Substitutions in a minibinder against PTS glucose transporter subunit IIA

The target is PTS glucose transporter subunit IIA from a species of Scrofimicrobium.

Target sequence: MSRDFILEAPVRGTVSPLAQVPDRAFADEMLGPGIALDPTDTGTVTVGAPAAGLIRTIHPHAFVLQVSPKLAALVHLGIDTYRAGADQFKMLIEPGRYVNRMEPIIEWNIDRTVESKFAPWVVVTILGFHTDEMSLTPAVEYGDRVCPGQQILQLHCDQD

Starting binder sequence: MSREERWELLRKLLRNVARRIERALEDPGSGDVSEEAANYQLAFLQDLYVVLEELEKAEEEEQ

Backbone model:
Amino acid sequence: MSRDFILEAPVRGTVSPLAQVPDRAFADEMLGPGIALDPTDTGTVTVGAPAAGLIRTIHPHAFVLQVSPKLAALVHLGIDTYRAGADQFKMLIEPGRYVNRMEPIIEWNIDRTVESKFAPWVVVTILGFHTDEMSLTPAVEYGDRVCPGQQILQLHCDQD
Amino acid sequence: MSREERWELLRKLLRNVARRIERALEDPGSGDVSEEAANYQLAFLQDLYVVLEELEKAEEEEQ
């Protein structure tokens, strides 16, 4: 049974390729393909779930949302932001919760991150991606500005 | 690079990052990473590793 998954922007921002992210693991797609957002809001923002699914794990700066047995989205807030400490983030959801699209997951004080000299890029990457069985189609172009809940990625999964 | 080689490289990357953080915790006065920050990054990396292992096993079961 084939399935389609729509991923939505967790924050307001400007779409950028993963290759521009200043972290080799993300830029080289070691964890999978995806997209980066350069946030355009200031102050405290609410980070929304990019799809309906199960919160497999959540930490101050990141969460993993499982959308099927073989597929999860990693949402990572900023680059090396764990070094800035946890008090820039407030986790709103316990792990093991099923959430709907755009349900609030983390409150993030982006100004505090930038003031501490960390890049606030938001990475959305597809864990478990295999080109043999899956294709990822961007719903946006690099340089586009997106709002929370706007479609950014469509994932198609083949299954026998 | 084969899929299996990519997976092994990723496992090595995650293990090396975790080890560097653990060594920073053992070196008083390094100053680069607070104990609080190091602990939640290690917890995140461990959880991420488990997720990746489970996703890989799910794919293998369909072969």
């Amino acid at each position: 049974m084939s399935r389609d998954f729509i991923l939505e922007a967790p924050v307001r921002g400007t779409v950028s390729p993963l290759a521009q992210v200043p972290d080799r693991a993300f830029a080289d797609e070691m964890l999978g393909p995806g997209i980066a957002l350069d946030p355009t809001d200031t102050g405290t923002v609410t980070v929304g779930a990019p799809a309906a699914g199960l919160i497999r794990t959540i930490h101050p700066h990141a969460f993993v949302l499982q959308v099927s047995p073989k597929l999860a989205a990693l949402v990572h807030l900023g680059i090396d932001t764990y070094r800035a400490g946890a008090d820039q983030f407030k986790m709103l959801i316990e792990p093991g919760r099923y959430v709907n699209r755009m349900e609030p997951i983390i409150e993030w004080n982006i100004d505090r991150t930038v003031e501490s000299k960390f890049a606030p890029w938001v990475v959305v990457t597809i864990l478990g991606f295999h080109t043999d069985e899956m294709s990822l189609t961007p719903a946006v172009e690099y340089g586009d500005r997106v709002c929370p809940g706007q479609q950014i990625l469509q994932l198609h999964c083949d299954q026998d | 690079m084969s899929r299996e080689e990519r997976w092994e490289l990723l496992r090595k990357l995650l293990r090396n990052v975790a080890r560097r953080i653990e060594r920073a915790l053992e070196d008083p006065g390094s100053g680069d990473v607070s104990e609080e920050a190091a602990n939640y990054q290690l917890a995140f990396l461990q959880d991420l590793y488990v997720v990746l292992e489970e996703l890989e096993k799910a794919e293998e079961e369909e072969q």

All structures and effects on binding described here are computed, and none has been tested by experiment.

1. What does Ala37→Ser do in the binder's second helix? It is predicted to be neutral, and the starting design is kept. Alanine rests against target Tyr82, whereas serine hydrogen-bonds to that residue's backbone. Binder Tyr40 meanwhile loses its hydrogen bond to the backbone of target Gly85, so gain and loss may cancel.

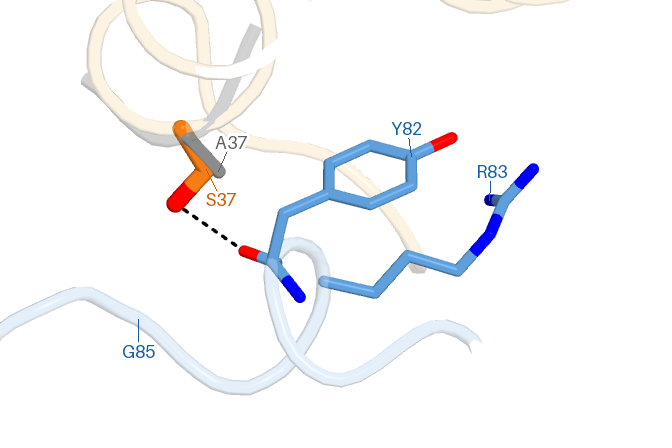
Ala37→Ser near target Tyr82, Arg83 and Gly85, with the old side chain gray, the new one orange and target residues blue. The close-ups each come from a single predicted structure, whose polar contacts are dashed; the text counts only contacts that most of the models share.

2. How does Ala58→Val fare, near the end of that helix? The calculation strongly disfavors it. Alanine only grazes target Pro69 and Lys70, and the valine variant cannot be placed reliably on the target. A β-branched side chain might crowd this spot or weaken the helix, but no contacts are available to confirm either.

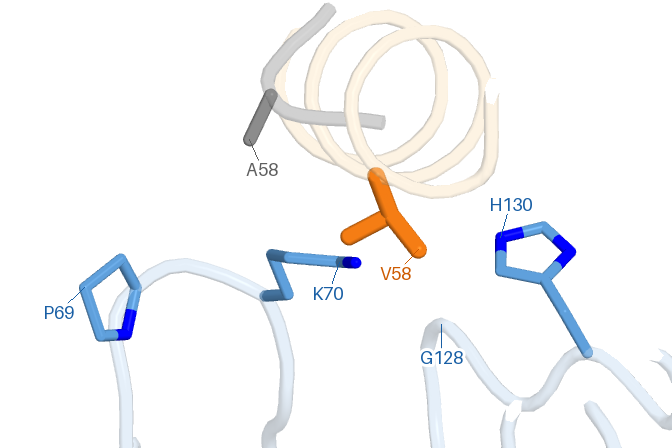
Ala58→Val laid onto the earlier pose, near target Pro69, Lys70, Gly128 and His130.

3. What follows from Leu48→Gln, midway along the second helix? It is predicted to impair binding. Leucine packs against target Leu31, while glutamine merely brushes target Thr57, Val64, Leu74 and Leu127. Binder Asp47 also loses its hydrogen bond to target Thr57. A polar amide probably suits these largely hydrophobic surroundings poorly, despite new contacts from the binder's first helix.

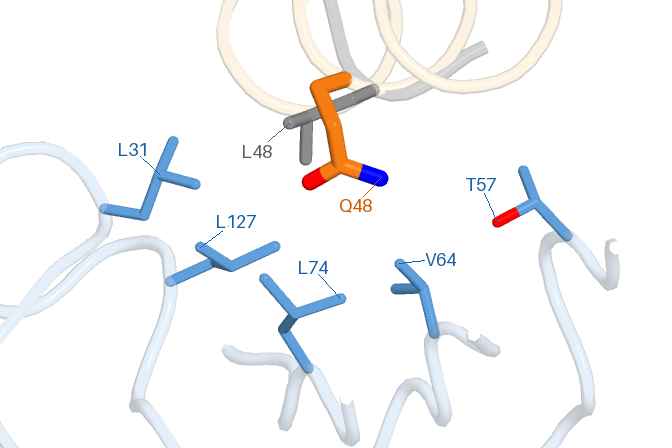
Leu48→Gln among target Leu31, Thr57, Val64, Leu74 and Leu127.

4. What is the effect of Gln41→Asp, also in the second helix? This substitution is expected to hurt. Both side chains lie against target Tyr82, but only glutamine hydrogen-bonds to target His61, and neighboring binder Tyr40 loses its packing against both residues. Aspartate may be too short to preserve this arrangement, and its charge may also matter.

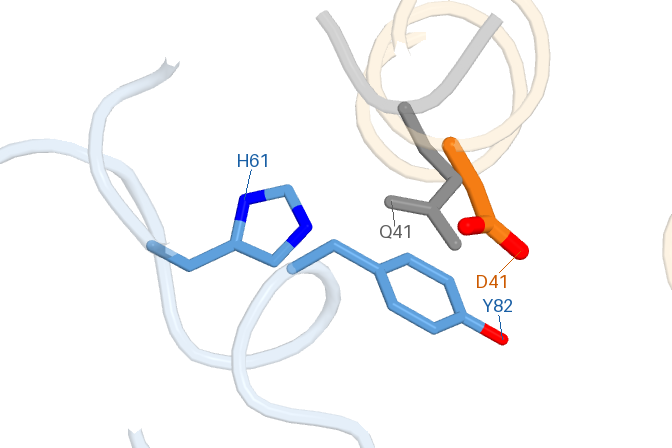
Gln41→Asp beside target His61 and Tyr82.

5. One position earlier, what comes of Tyr40→Leu? It is predicted to be highly damaging. Tyrosine spreads across target Pro60, His61, Tyr82, Gly85 and Ala86 and hydrogen-bonds to the backbone of Tyr82 and Gly85. With leucine, no dependable bound arrangement emerges. The broad ring, its hydroxyl or both appear to anchor the binder.

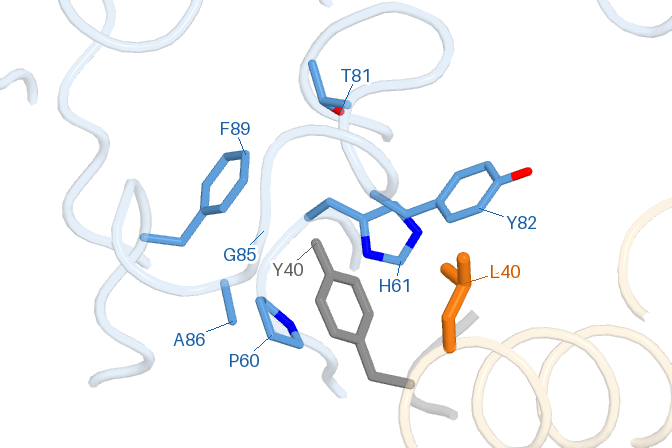
Tyr40→Leu laid onto the earlier pose, near target Pro60, His61, Tyr82, Gly85 and Ala86.

6. How do Gln41→Trp and Phe44→Tyr fare together, a helical turn apart? The pair is strongly disfavored by the calculation. Tryptophan retains contact with target Tyr82 but forfeits the hydrogen bond to target His61. Tyrosine, like phenylalanine, meets target His59, His61, Ala62 and His76, but loses Leu74. Either the bulky indole or the added hydroxyl could be responsible.

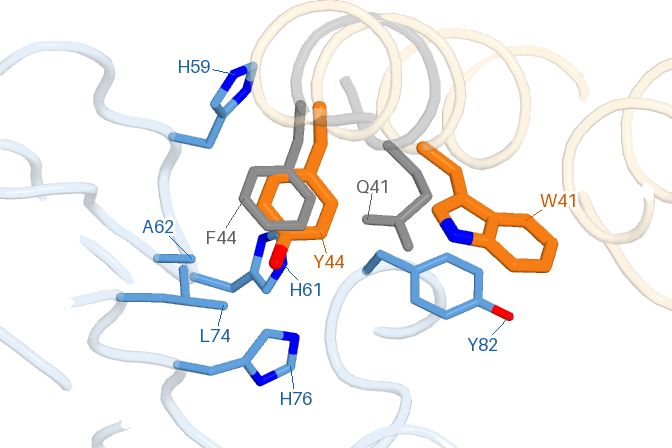
Gln41→Trp and Phe44→Tyr with target His59, His61, Ala62, Leu74, His76 and Tyr82.

7. What happens with Glu59→Asp, late in the second helix? It is predicted to improve binding, and the variant becomes the best design so far. Both acids form a salt bridge with target Lys70 and sit near the like charge of target Glu133. Packing shifts from target His130 to Lys70, suggesting that the shorter acid fits more snugly against its partner.

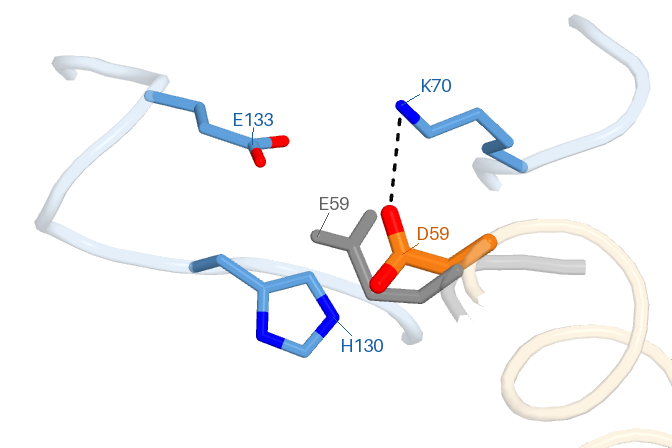
Glu59→Asp near target Lys70, His130 and Glu133.

8. With Asp59 carried forward in the binder, what does Phe44→His do? The predicted effect is severely deleterious. Phenylalanine nestles among target His59, His61, Ala62, Leu74 and His76, whereas the histidine variant yields no trustworthy complex. Histidine is smaller and more polar, so this site probably needs a hydrophobic ring.

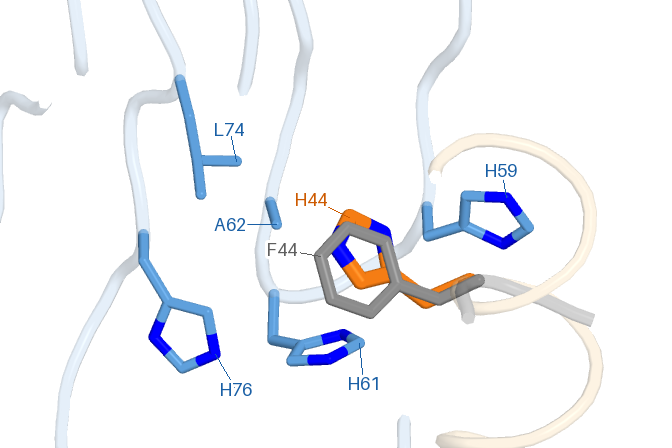
Phe44→His laid onto the earlier pose, among target His59, His61, Ala62, Leu74 and His76.

9. How does Leu55→Met, in the second helix, compare with the best design so far? It is predicted to be tolerated without advantage, so leucine stays. Methionine preserves the contacts with target Lys70, Leu71 and Leu127 and adds Ala72, while other packing is both gained and lost. A flexible hydrophobic chain of similar size seems to do the same job.

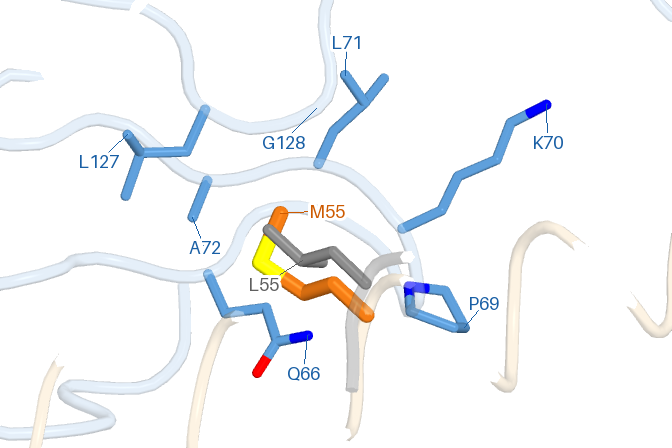
Leu55→Met near target Lys70, Leu71, Ala72 and Leu127.

10. And Glu54→Gln, at the adjacent position? The prediction is neutral, and glutamate is retained. Its salt bridge with target Arg56 becomes a hydrogen bond from glutamine to the same residue. A polar partner for this arginine apparently suffices, even without a negative charge.

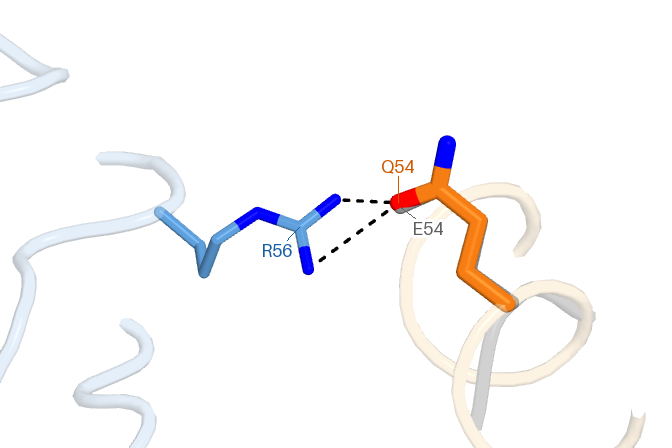
Glu54→Gln beside target Arg56.

11. What results from combining Leu52→Arg and Asp59→Thr in the second helix? They are expected to hurt greatly. Binder position 52 trades packing against target Leu127 for a hydrogen bond to the backbone of target Met30. Threonine only skims target Lys70 and His130, giving up aspartate's salt bridge. Both losses are plausible causes, and this trial cannot separate them.

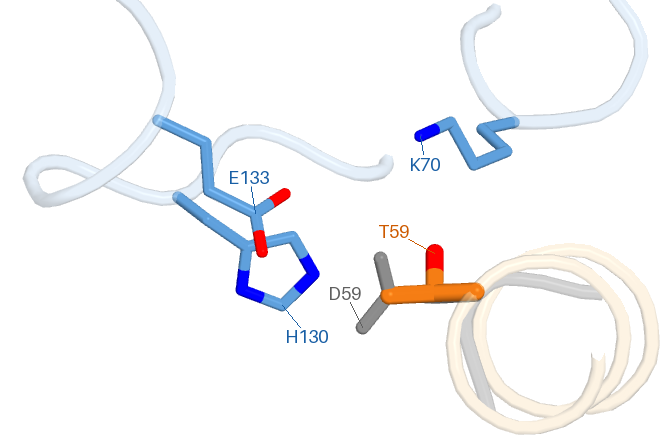
Asp59→Thr near target Lys70, His130 and Glu133.

12. In the first helix, what do Arg6→Tyr and Leu9→Thr do together? They are predicted to be beneficial, and both enter the best design so far. Arg6 has only glancing contact with target His130 in the preceding design. Tyrosine lies against target Gly128, Phe129 and His130 and hydrogen-bonds to the backbone of Gly128 and Phe129. Binder Trp7 also gains contact with target Gly128, and binder Leu13 with target Leu31. Neither leucine nor threonine at position 9 steadily touches the target here. The new packing offers a likely explanation, although neither substitution is tested alone.

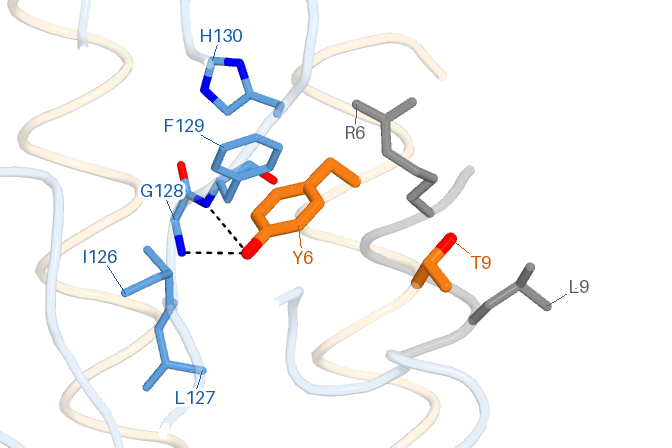
Arg6→Tyr and Leu9→Thr near target Ile126 through His130.

13. What is the outcome of Gln41→Glu with Leu55→Trp, both in the second helix? The pair is predicted to impair binding severely. Glutamate keeps glutamine's hydrogen bond to target His61 and its packing against target Tyr82. Tryptophan gains target Ala72 and Gly128 but loses Gln66, while binder Trp7 and Leu52 lose target Gly128 and Leu127, respectively. Crowding is possible, though this pair alone cannot assign the cause.

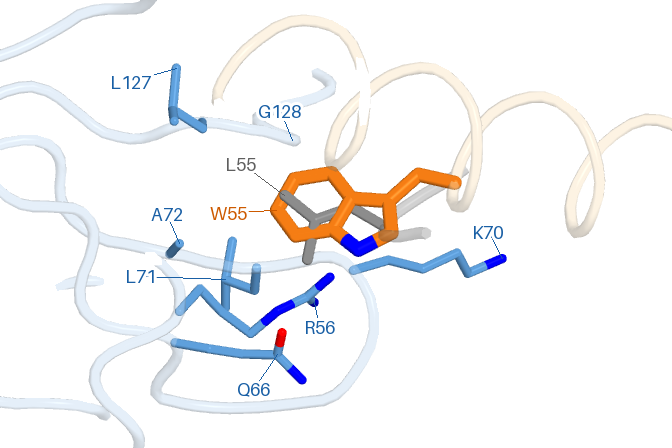
Leu55→Trp near target Gln66, Lys70, Ala72, Leu127 and Gly128.

14. What if Leu55→Trp is paired with Arg20→Lys in the first helix? The calculation strongly disfavors this combination too. Neither arginine nor lysine at binder position 20 holds a lasting contact with the target. Tryptophan sits as in the previous trial, and binder Trp7 and Leu52 lose the same packing, which casts suspicion on the shared substitution.

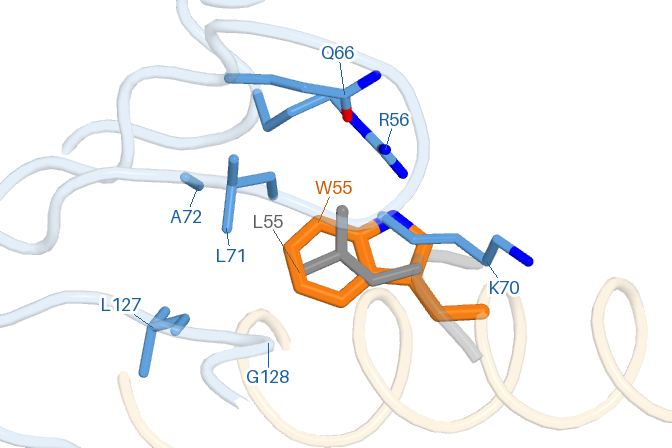
Leu55→Trp among target Lys70, Leu71, Ala72, Leu127 and Gly128.

15. What does Leu55→Trp do alone? It is predicted to be highly deleterious, enough to account for both paired results. The indole keeps leucine's contacts with target Lys70, Leu71 and Leu127 and extends to Ala72 and Gly128. However, binder Tyr6, Trp7 and Leu52 lose target His130, Gly128 and Leu127, respectively. Since methionine is tolerated, the likely problem is rigid bulk that displaces neighbors.

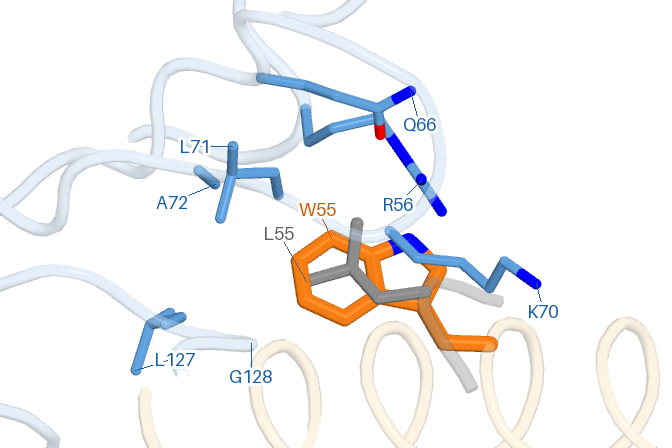
Leu55→Trp with target Arg56, Gln66, Lys70, Leu71, Ala72, Leu127 and Gly128.

16. How does Leu13→Glu fare in the first helix? It is predicted to be damaging. Leucine touches both target Met30 and Leu31, while glutamate retains only Met30. A carboxylate is probably a poor cover for this hydrophobic patch.

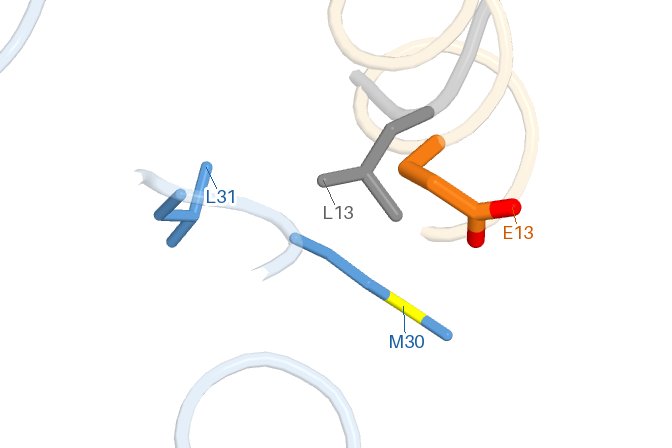
Leu13→Glu beside target Met30 and Leu31.

17. What about Arg20→Lys by itself? It is expected to make little difference and is not adopted. Neither side chain engages the target consistently, and a new hydrogen bond from the backbone of binder Met1 to target Thr131 brings no evident benefit. This supports tryptophan as the cause in trial 14.

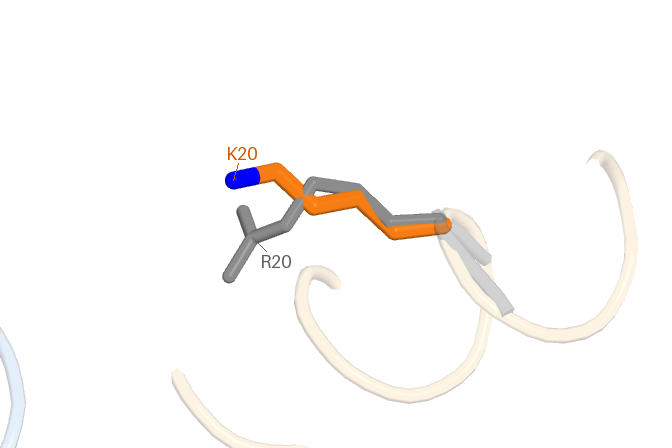
Arg20→Lys, with no target residue near enough to be drawn.

18. What follows from Leu13→Arg in the first helix together with Glu62→Gly near the binder's C terminus? The pair is disfavored by the calculation. Arginine, like glutamate at position 13, keeps target Met30 but loses Leu31. Glycine removes the packing and salt bridge that binder Glu62 makes with target Lys70, and generally destabilizes helices. Either substitution, or both, could explain the result.

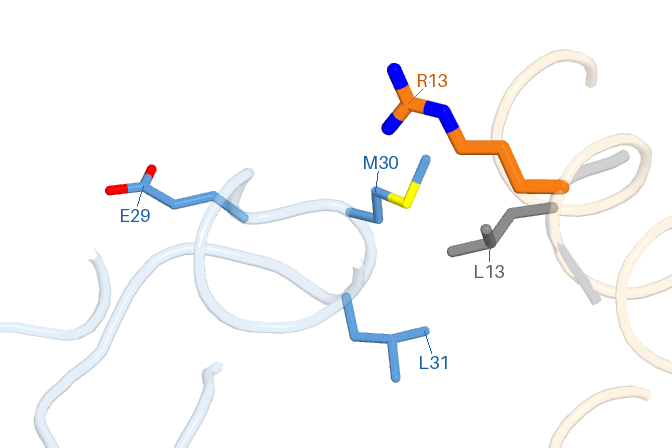
Leu13→Arg near target Glu29, Met30 and Leu31.

19. What does Asp32→Arg do in the loop between the binder's helices? It is predicted to be neutral, so aspartate remains. Both residues hydrogen-bond to target Arg83 through their own backbone, which probably explains why reversing the side chain's charge matters so little.

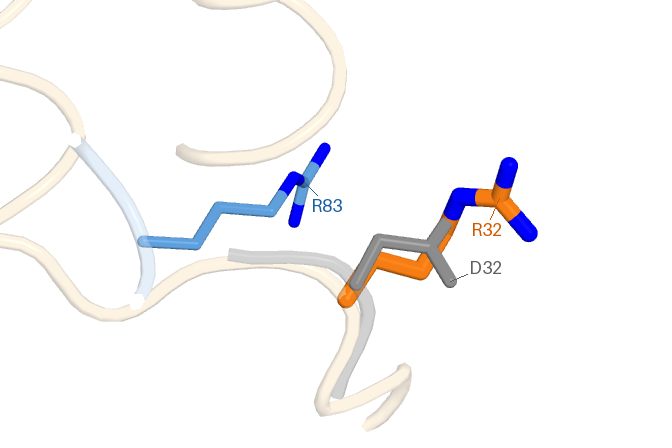
Asp32→Arg beside target Arg83.

The best design overall comes from trial 12 and carries Arg6→Tyr, Leu9→Thr and Glu59→Asp. It is predicted to bind better than the starting design, and its interface is modeled with confidence.

Final binder sequence: MSREEYWETLRKLLRNVARRIERALEDPGSGDVSEEAANYQLAFLQDLYVVLEELEKADEEEQ

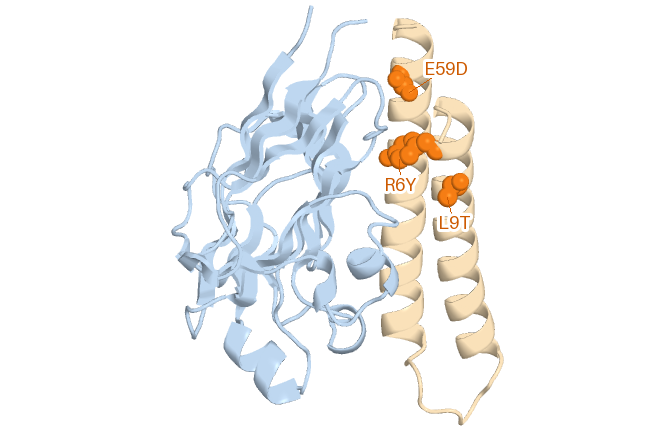
The final complex, with the target pale blue, the binder pale orange and side chains that differ from the start as orange spheres.

The predictions favor a binder whose second helix sets Tyr40 against target Pro60, His61 and Tyr82, and the nonpolar ring of Phe44 against target His59, Ala62 and Leu74, with binder Gln41 hydrogen-bonding to target His61. They favor leucine at binder positions 13 and 48, and leucine or methionine at 55. Near target Lys70, the preferred design has acids at binder positions 59 and 62, with aspartate ahead of glutamate at 59, while either glutamate or glutamine at 54 serves target Arg56. In the first helix, Tyr6, favored together with Thr9, extends the interface over target Gly128 to His130. Binder positions 20, 32 and 37 tolerate the substitutions tried without gain.

In the binder, the calculations argue against leucine at 40, histidine at 44, aspartate at 41, polar or charged replacements at 13 and 48, and the extra bulk of tryptophan at 55 or valine at 58.